The target was thiamine biosynthesis protein ThiS: MKLTINGQNMTFSNRIIHVDQLLKELDLKVKTVVVELNRHILTREDHDEAVLKDGDSLEIVHFVGGG

The starting nanobody, numbered sequentially along its chain: QVQLQESGGGLVQAGGSLRLSCAASGTIVSTSTTGWYRQAPGKEREFVATIFTSGLTYYADSVKGRFTISRDNAKNTVYLQMNSLKPEDTAVYYCAVVQFGGGFQEYWGQGTQVTVSS

In silico complex, binder last:
């Protein structure tokens, strides 16, 4: 599955289905982040239900401070 | 090398306005997600606003309706227009860029002081 993440083209296993699985693969599960998927901003509750498709575009930003 | 330089901070009365600038080098703001963060004395750094490469914007609830993030691609600069300023907006303001290229990478500027007097 090919995704664009923060302007970077990346390839992932097709076993990744939802946004929360992608965040785990990127080692971002422990961070508070805001995700834009295909021009829609997701709430945190949406991460385990939002479906990823080949060619999707994501933007990920750190939501809260404490770096 | 990604380098970010904030400017435009200063002292302003409550109800006033300031515009912060984040001049970038070593990255292109139109292809990078850029955000503003702030840190008040004795508090943790907190998120303020972001502009996505798509052009969509996202704001912390505490600033929504008062602050506007924008970018000027010709100048490779991101702005934060701060209106209706309150004393609780007093902080050092930082811009940051998030990139992926082998992991999640955050690049931070030096910060600019904003002081809002009552």

All structures were modeled, so every effect on binding is a prediction rather than a measurement.

## Variant 1: positions 50 and 53

The first variant changed T to V at position 50 and T to D at position 53, both in CDR2. T50 had touched target V61, and T53 had hydrogen-bonded to target E59. Against the target, this form was predicted to perform on a par with the starting design, which remained the current lead. Its placement was too uncertain to interpret.

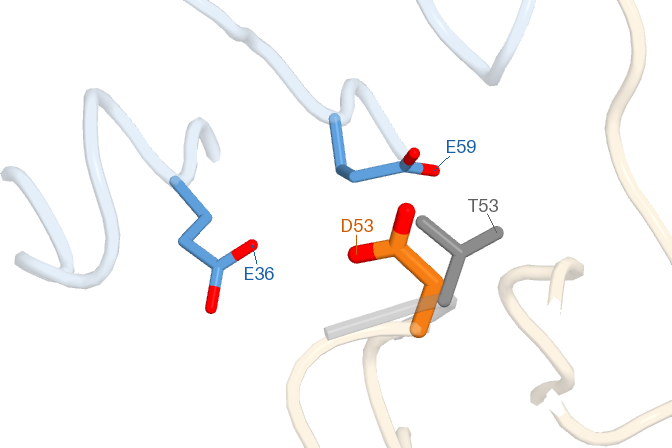
T to D at position 53 near E36 and E59, with the old side chain gray, the new one orange and target residues blue. The close-ups each come from a single predicted structure, whose polar contacts are dashed; the description keeps to bonds found in a majority of the models.

## Variant 2: position 104

In CDR3, F to Y at position 104 altered a ring lying against target L28 and H62. The variant was expected to show binding level with the current lead. Tyrosine kept both contacts and added a hydrogen bond to the H62 backbone, which perhaps only repaid the cost of removing water from its hydroxyl.

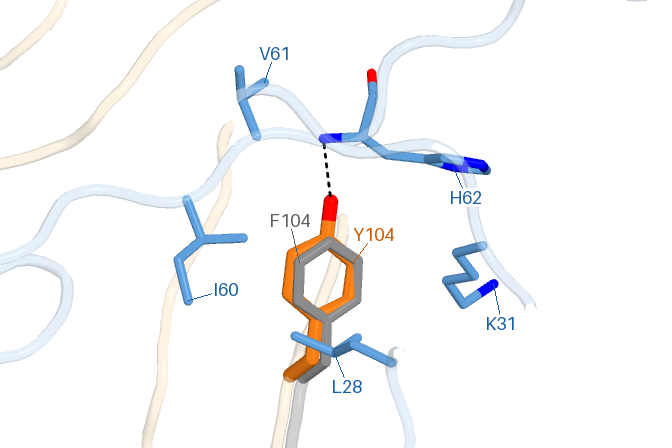
F to Y at position 104, with target L28, I60 and H62.

## Variant 3: position 50

T to M at position 50 lengthened the side chain beside target V61. All told, the variant was predicted to bind more weakly. No reliable pose emerged, so crowding by the long methionine was only a guess.

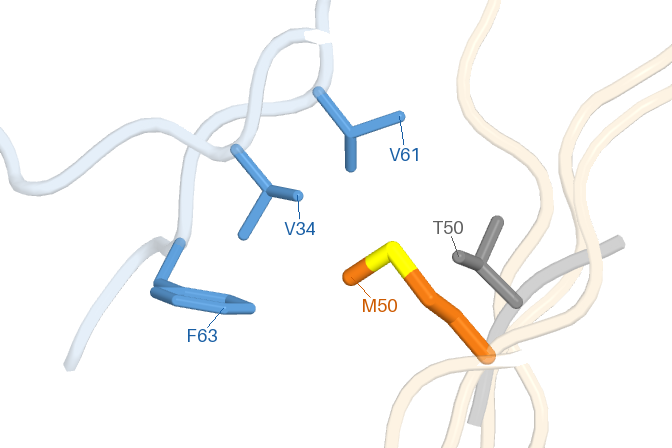
T to M at position 50, with target V34, V61 and F63.

## Variant 4: positions 53 and 100

T to V at position 53 came with F to Y at position 100 in CDR3. T53 had bonded to target E59, while F100 had covered target I5, N6, M10, L26, L28 and I60. The result was modeled as an equally effective binder. V53 touched E59 without the hydrogen bond, and Y100 retained only M10 and L26, suggesting that the lost contacts were dispensable.

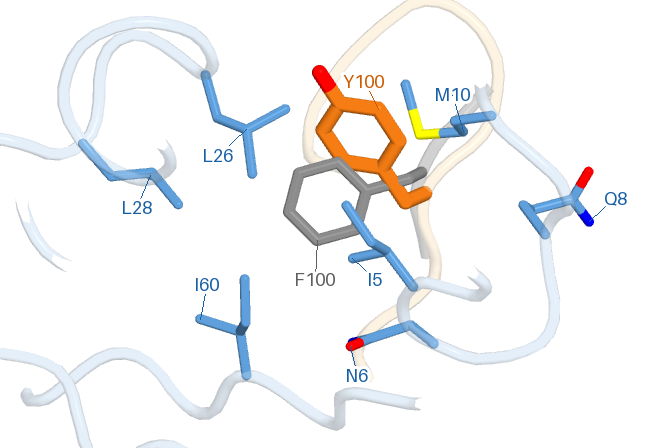
F to Y at position 100, with target I5, M10, L26, L28 and I60.

## Variant 5: position 33

In CDR1, T to S at position 33 trimmed a residue that bonded to target E59 and touched V61. Predicted affinity stayed level with the current lead. Serine kept the bond but lost V61, and binder Y58 lost target F63. The threonine methyl apparently mattered little.

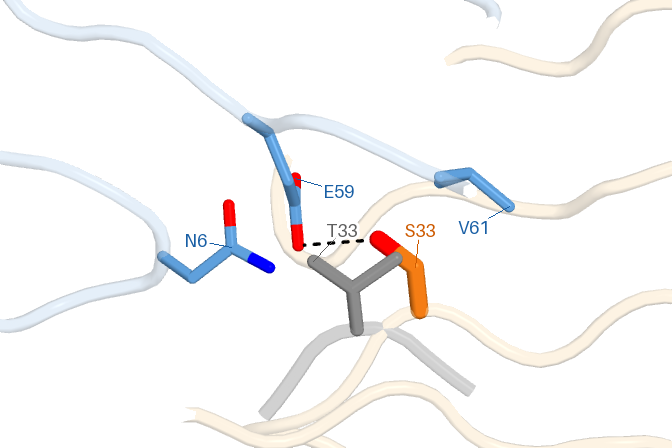
T to S at position 33, with target N6, E59 and V61.

## Variant 6: positions 53 and 54

This variant paired T to V at position 53 with S to D at position 54. The old hydroxyls had bonded to target E59 and E36, respectively, and S54 had also touched R39. In the prediction, it performed about as well as the current lead. Both bonds disappeared and D54 sat near the like-charged E36, though the positive R39 may have offset that repulsion.

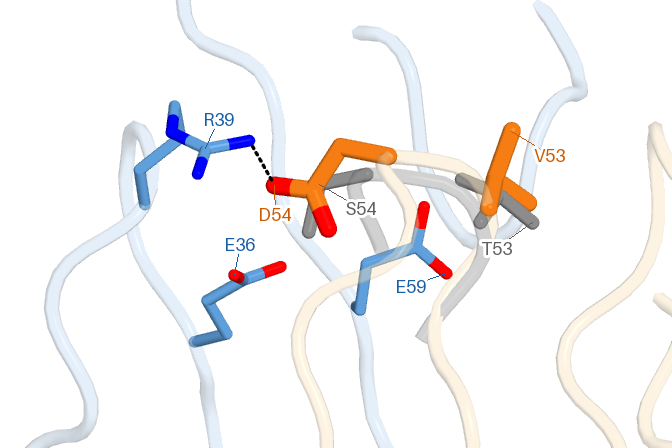
S to D at position 54 and T to V at position 53, with target E36, R39 and E59.

## Variant 7: positions 52 and 57

In CDR2, F to Y at position 52 accompanied T to Y at position 57. F52 had rested against target E36, I41, E59 and V61, whereas T57 had only grazed I41. The variant was expected to show weaker binding than the current lead. It had no dependable pose, and neither substitution could be singled out.

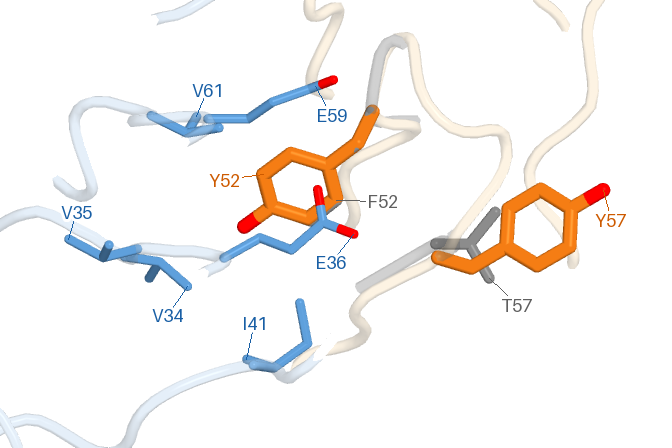
F to Y at position 52 and T to Y at position 57, with target E36, I41, E59 and V61.

## Variant 8: positions 50 and 57

T to L at position 50, beside target V61, was combined with T to R at position 57, at the fringe of I41. Overall, the variant was predicted to bind no differently. L50 still met V61, and R57 remained peripheral. Since leucine was tolerated, bulk alone seemed a poor explanation for the earlier methionine result.

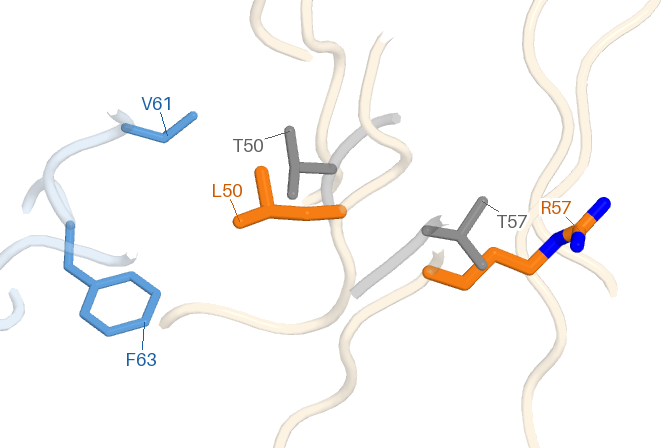
T to L at position 50 and T to R at position 57, with target V61 and F63.

## Variant 9: positions 33 and 100

T to A at position 33 removed the hydroxyl from a residue contacting target E59 and V61. F to M at position 100 replaced the ring on the target's largely hydrophobic patch around M10 and L26. This variant was a stronger predicted binder and became the current lead.

A33 bonded to E59 through its own backbone, while binder T50 lost V61. M100 touched target I5, N6, Q8, M10 and L26, giving up L28 and I60. Flexible methionine may have fitted the patch better, but neither substitution was tested alone.

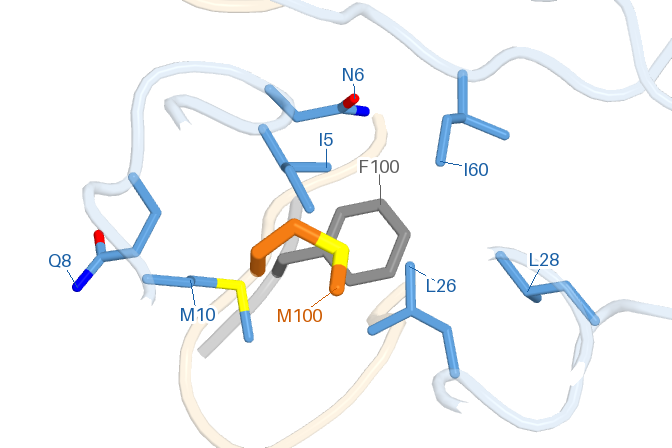
F to M at position 100, with target I5, N6, Q8, M10 and L26.

## Variant 10: positions 54 and 104

S to G at position 54 was paired with F to E at position 104. S54 had bonded to target E36, and F104 had contacted L28, I60 and H62. Predicted affinity sank far below the current lead. Without a trustworthy pose the cause stayed uncertain, although a charge would plausibly be costly against leucine and isoleucine.

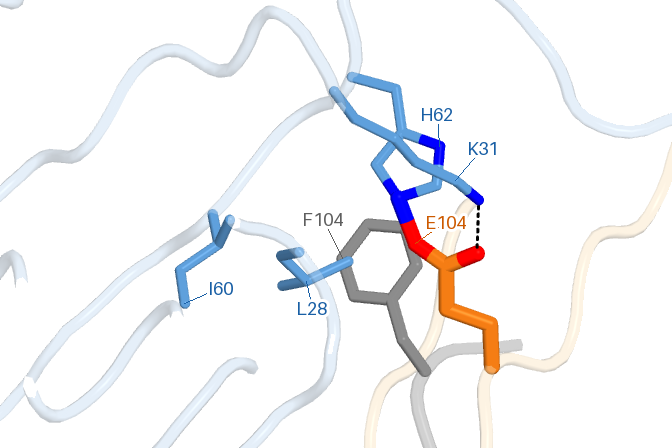
F to E at position 104, with target L28, I60 and H62.

## Variant 11: position 106

In CDR3, E to Y at position 106 replaced a glutamate that formed a salt bridge with target K31 and a hydrogen bond with H62. Against the target, this form was predicted to perform far better, and it became the current lead.

Y106 gave up the salt bridge, but bonded to both the side chain and backbone of H62 and lay against H62 and G66. A ring that could cover surface while hydrogen-bonding was probably worth more than a charge pair competing with water.

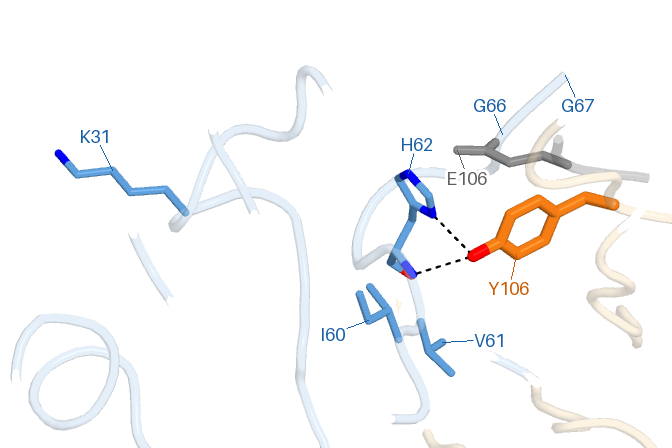
E to Y at position 106, with target K31, H62, G66 and G67.

## Variant 12: position 52

F to L at position 52 removed a ring that by then spanned target V34, E36, I41, E59 and V61. The variant was expected to show much weaker binding than the current lead.

Leucine reached neither valine. Binder Y37 gained contact with target F63 but lost its bond to the H62 backbone, A33 lost its bond to E59, and F104 lost H62. The phenyl ring apparently helped seat the wider interface.

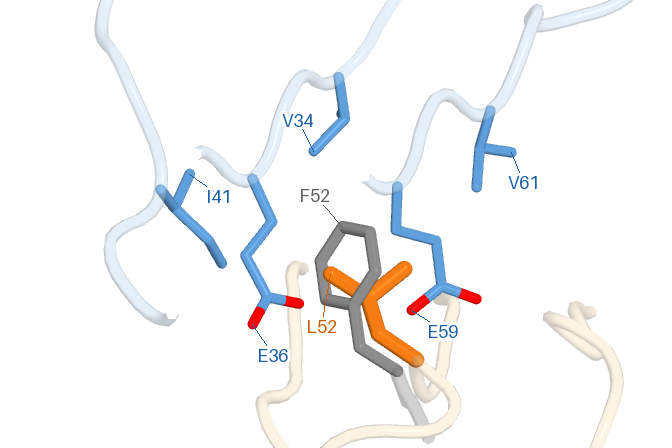
F to L at position 52, with target V34, E36, I41, E59 and V61.

## Variant 13: positions 52 and 104

F to E at position 52 came with F to L at position 104. The first ring had spanned the target surface between E36 and V61, and the second had touched N6, L28, I60 and H62. All told, the variant was predicted to bind far more weakly. Its pose was unreliable, but repulsion between E52 and target E36 and E59 was one plausible contributor.

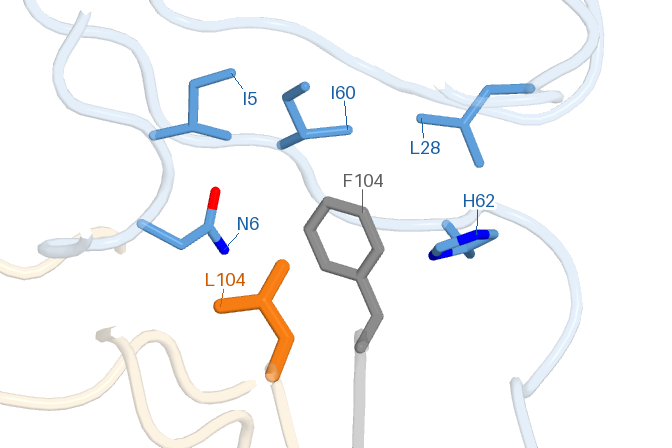
F to L at position 104, laid onto the earlier design's pose, with target N6, L28, I60 and H62.

## Variant 14: positions 54 and 56

In CDR2, S to V at position 54 accompanied L to F at position 56. S54 had bonded to target E36 and touched R39, while L56 had met E36, R39 and I41. This variant was modeled as a much weaker binder.

V54 touched E36 and R39 without a hydrogen bond, F56 lost E36, and binder Y58 lost I41. Because variant 6 had tolerated losing that bond, extra nonpolar bulk beside charged residues seemed the likelier problem.

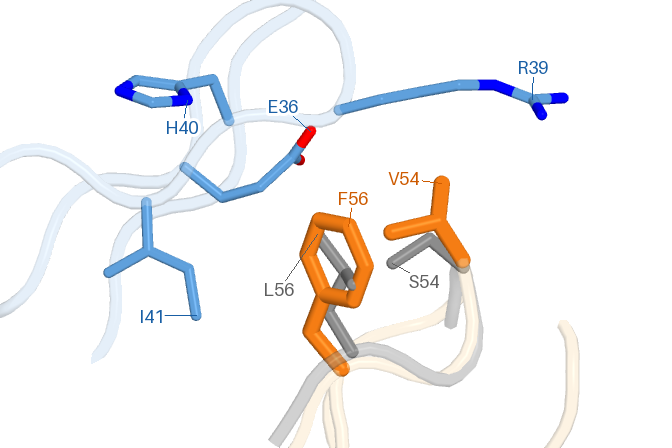
L to F at position 56 and S to V at position 54, with target E36, R39 and I41.

## Variant 15: positions 53 and 58

T to S at position 53 was joined by Y to H at position 58, also in CDR2. T53 had bonded to target E59 through side chain and backbone, and Y58 had covered V34, I41 and F63. Predicted affinity fell below the current lead. S53 preserved the bonds, but H58 retained only V34, suggesting that the smaller, more polar ring covered this hydrophobic surface poorly.

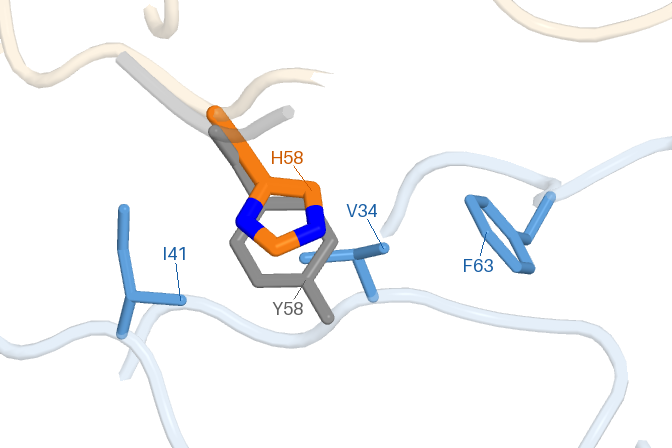
Y to H at position 58, with target V34, I41 and F63.

## Variant 16: position 52

F to H at position 52 put a polar ring where phenylalanine had touched target V34, E36, I41, E59 and V61. This form was predicted to perform far worse than the current lead. H52 gained a hydrogen bond to E36 but lost V34 and I41, and binder S54 lost R39. The bond apparently could not replace the hydrophobic contact.

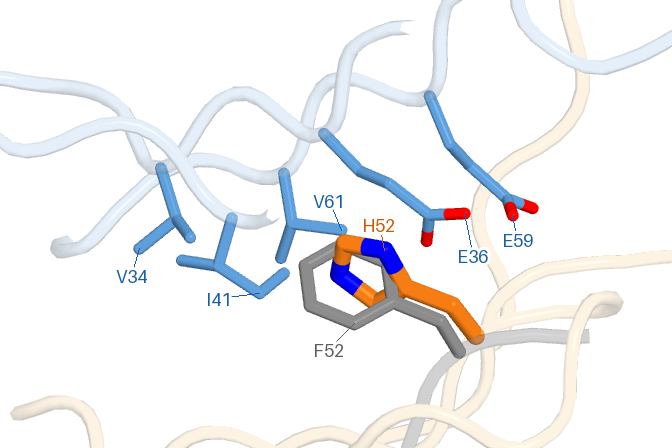
F to H at position 52, with target V34, E36, I41, E59 and V61.

## Variant 17: positions 53 and 56

T to S at position 53, facing target E59, was paired with L to G at position 56, facing E36, R39 and I41. The variant was expected to show binding on par with the current lead.

S53 kept its bonds, while G56 merely brushed E36 and I41, so leucine had probably contributed little. The tolerance of serine also pointed to H58 as the liability in variant 15.

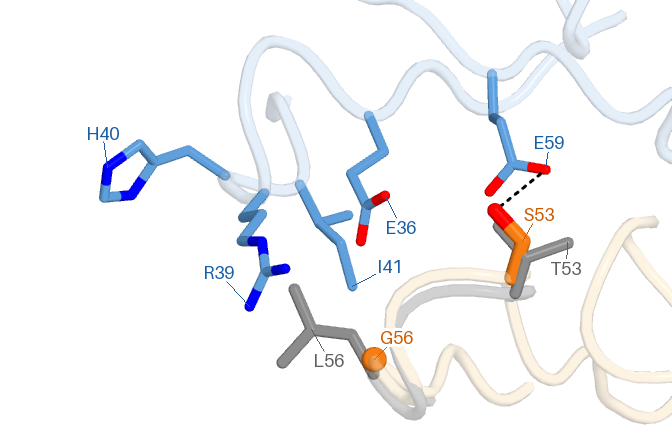
L to G at position 56 and T to S at position 53, with target E36, R39, I41 and E59.

## Variant 18: positions 56 and 57

L to N at position 56 came with T to K at position 57. L56 had rested on target E36, R39 and I41, and T57 had scarcely reached I41. Overall, the variant was predicted to bind more strongly and became the current lead.

N56 bonded to E36 and the R39 backbone while still touching I41, and K57 stayed peripheral. An amide, which can both donate and accept hydrogen bonds, plausibly suited this polar edge, though the two effects were never separated.

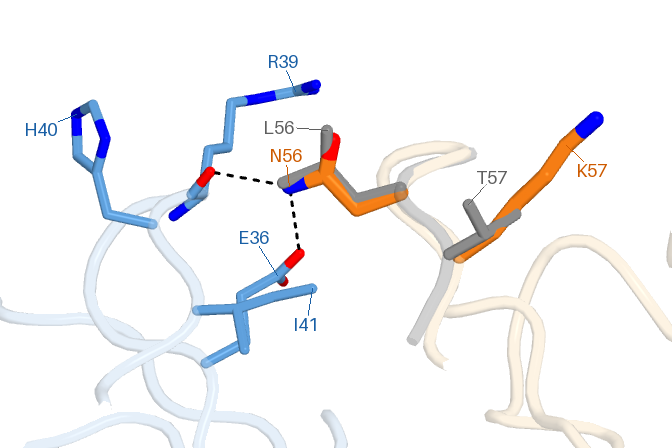
L to N at position 56 and T to K at position 57, with target E36, R39 and I41.

## Variant 19: positions 52 and 104

F to V at position 52 was combined with F to N at position 104. F52 had contacted target V34, E36, I41, E59 and V61, and F104 had contacted I5, N6, L28, I60 and H62. The variant was a far weaker predicted binder than the current lead. It could not be placed reliably, but both smaller side chains probably left hydrophobic surface uncovered.

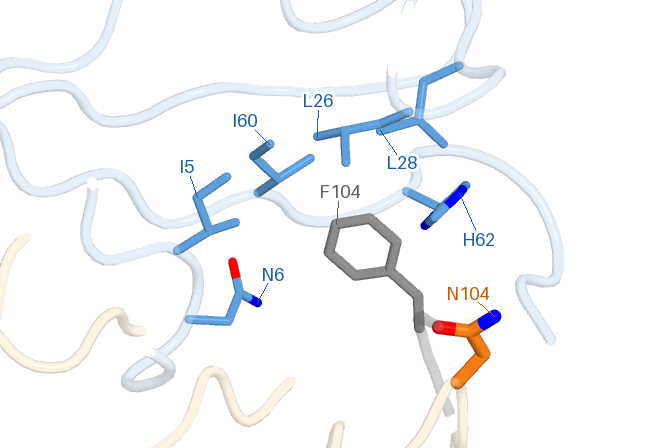
F to N at position 104, laid onto the earlier design's pose, with target I5, L28, I60 and H62.

## The resulting design

The best design was variant 18, carrying A33, N56, K57, M100 and Y106. It had a confidently modeled interface and was predicted to bind far better than the starting nanobody.

Its sequence was: QVQLQESGGGLVQAGGSLRLSCAASGTIVSTSATGWYRQAPGKEREFVATIFTSGNKYYADSVKGRFTISRDNAKNTVYLQMNSLKPEDTAVYYCAVVQMGGGFQYYWGQGTQVTVSS

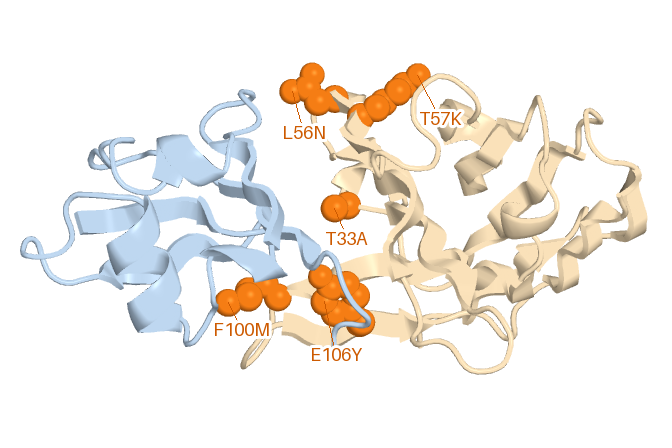
The whole final complex, with the target pale blue, the binder pale orange and side chains that differ from the start as orange spheres.

The predictions favored large aromatic side chains on the binder: F52 across target V34, I41 and V61, Y58 against V34, I41 and F63, and Y106 bonding to H62. Position 104, by target L28 and I60, accepted F or Y, while other residues there appeared only in much weaker double variants. Framework Y37 and F47 bonded to the target backbone at H62 and F63 but were never varied.

Near target E36 and R39, the models favored small polar residues, S54 and N56, the latter introduced with K57. A33 and M100 were favored as a pair, and positions 53 and 57 appeared tolerant. The predictions argued against replacing F52, against methionine at 50 or histidine at 58, and against adding nonpolar bulk at 54 and 56 together.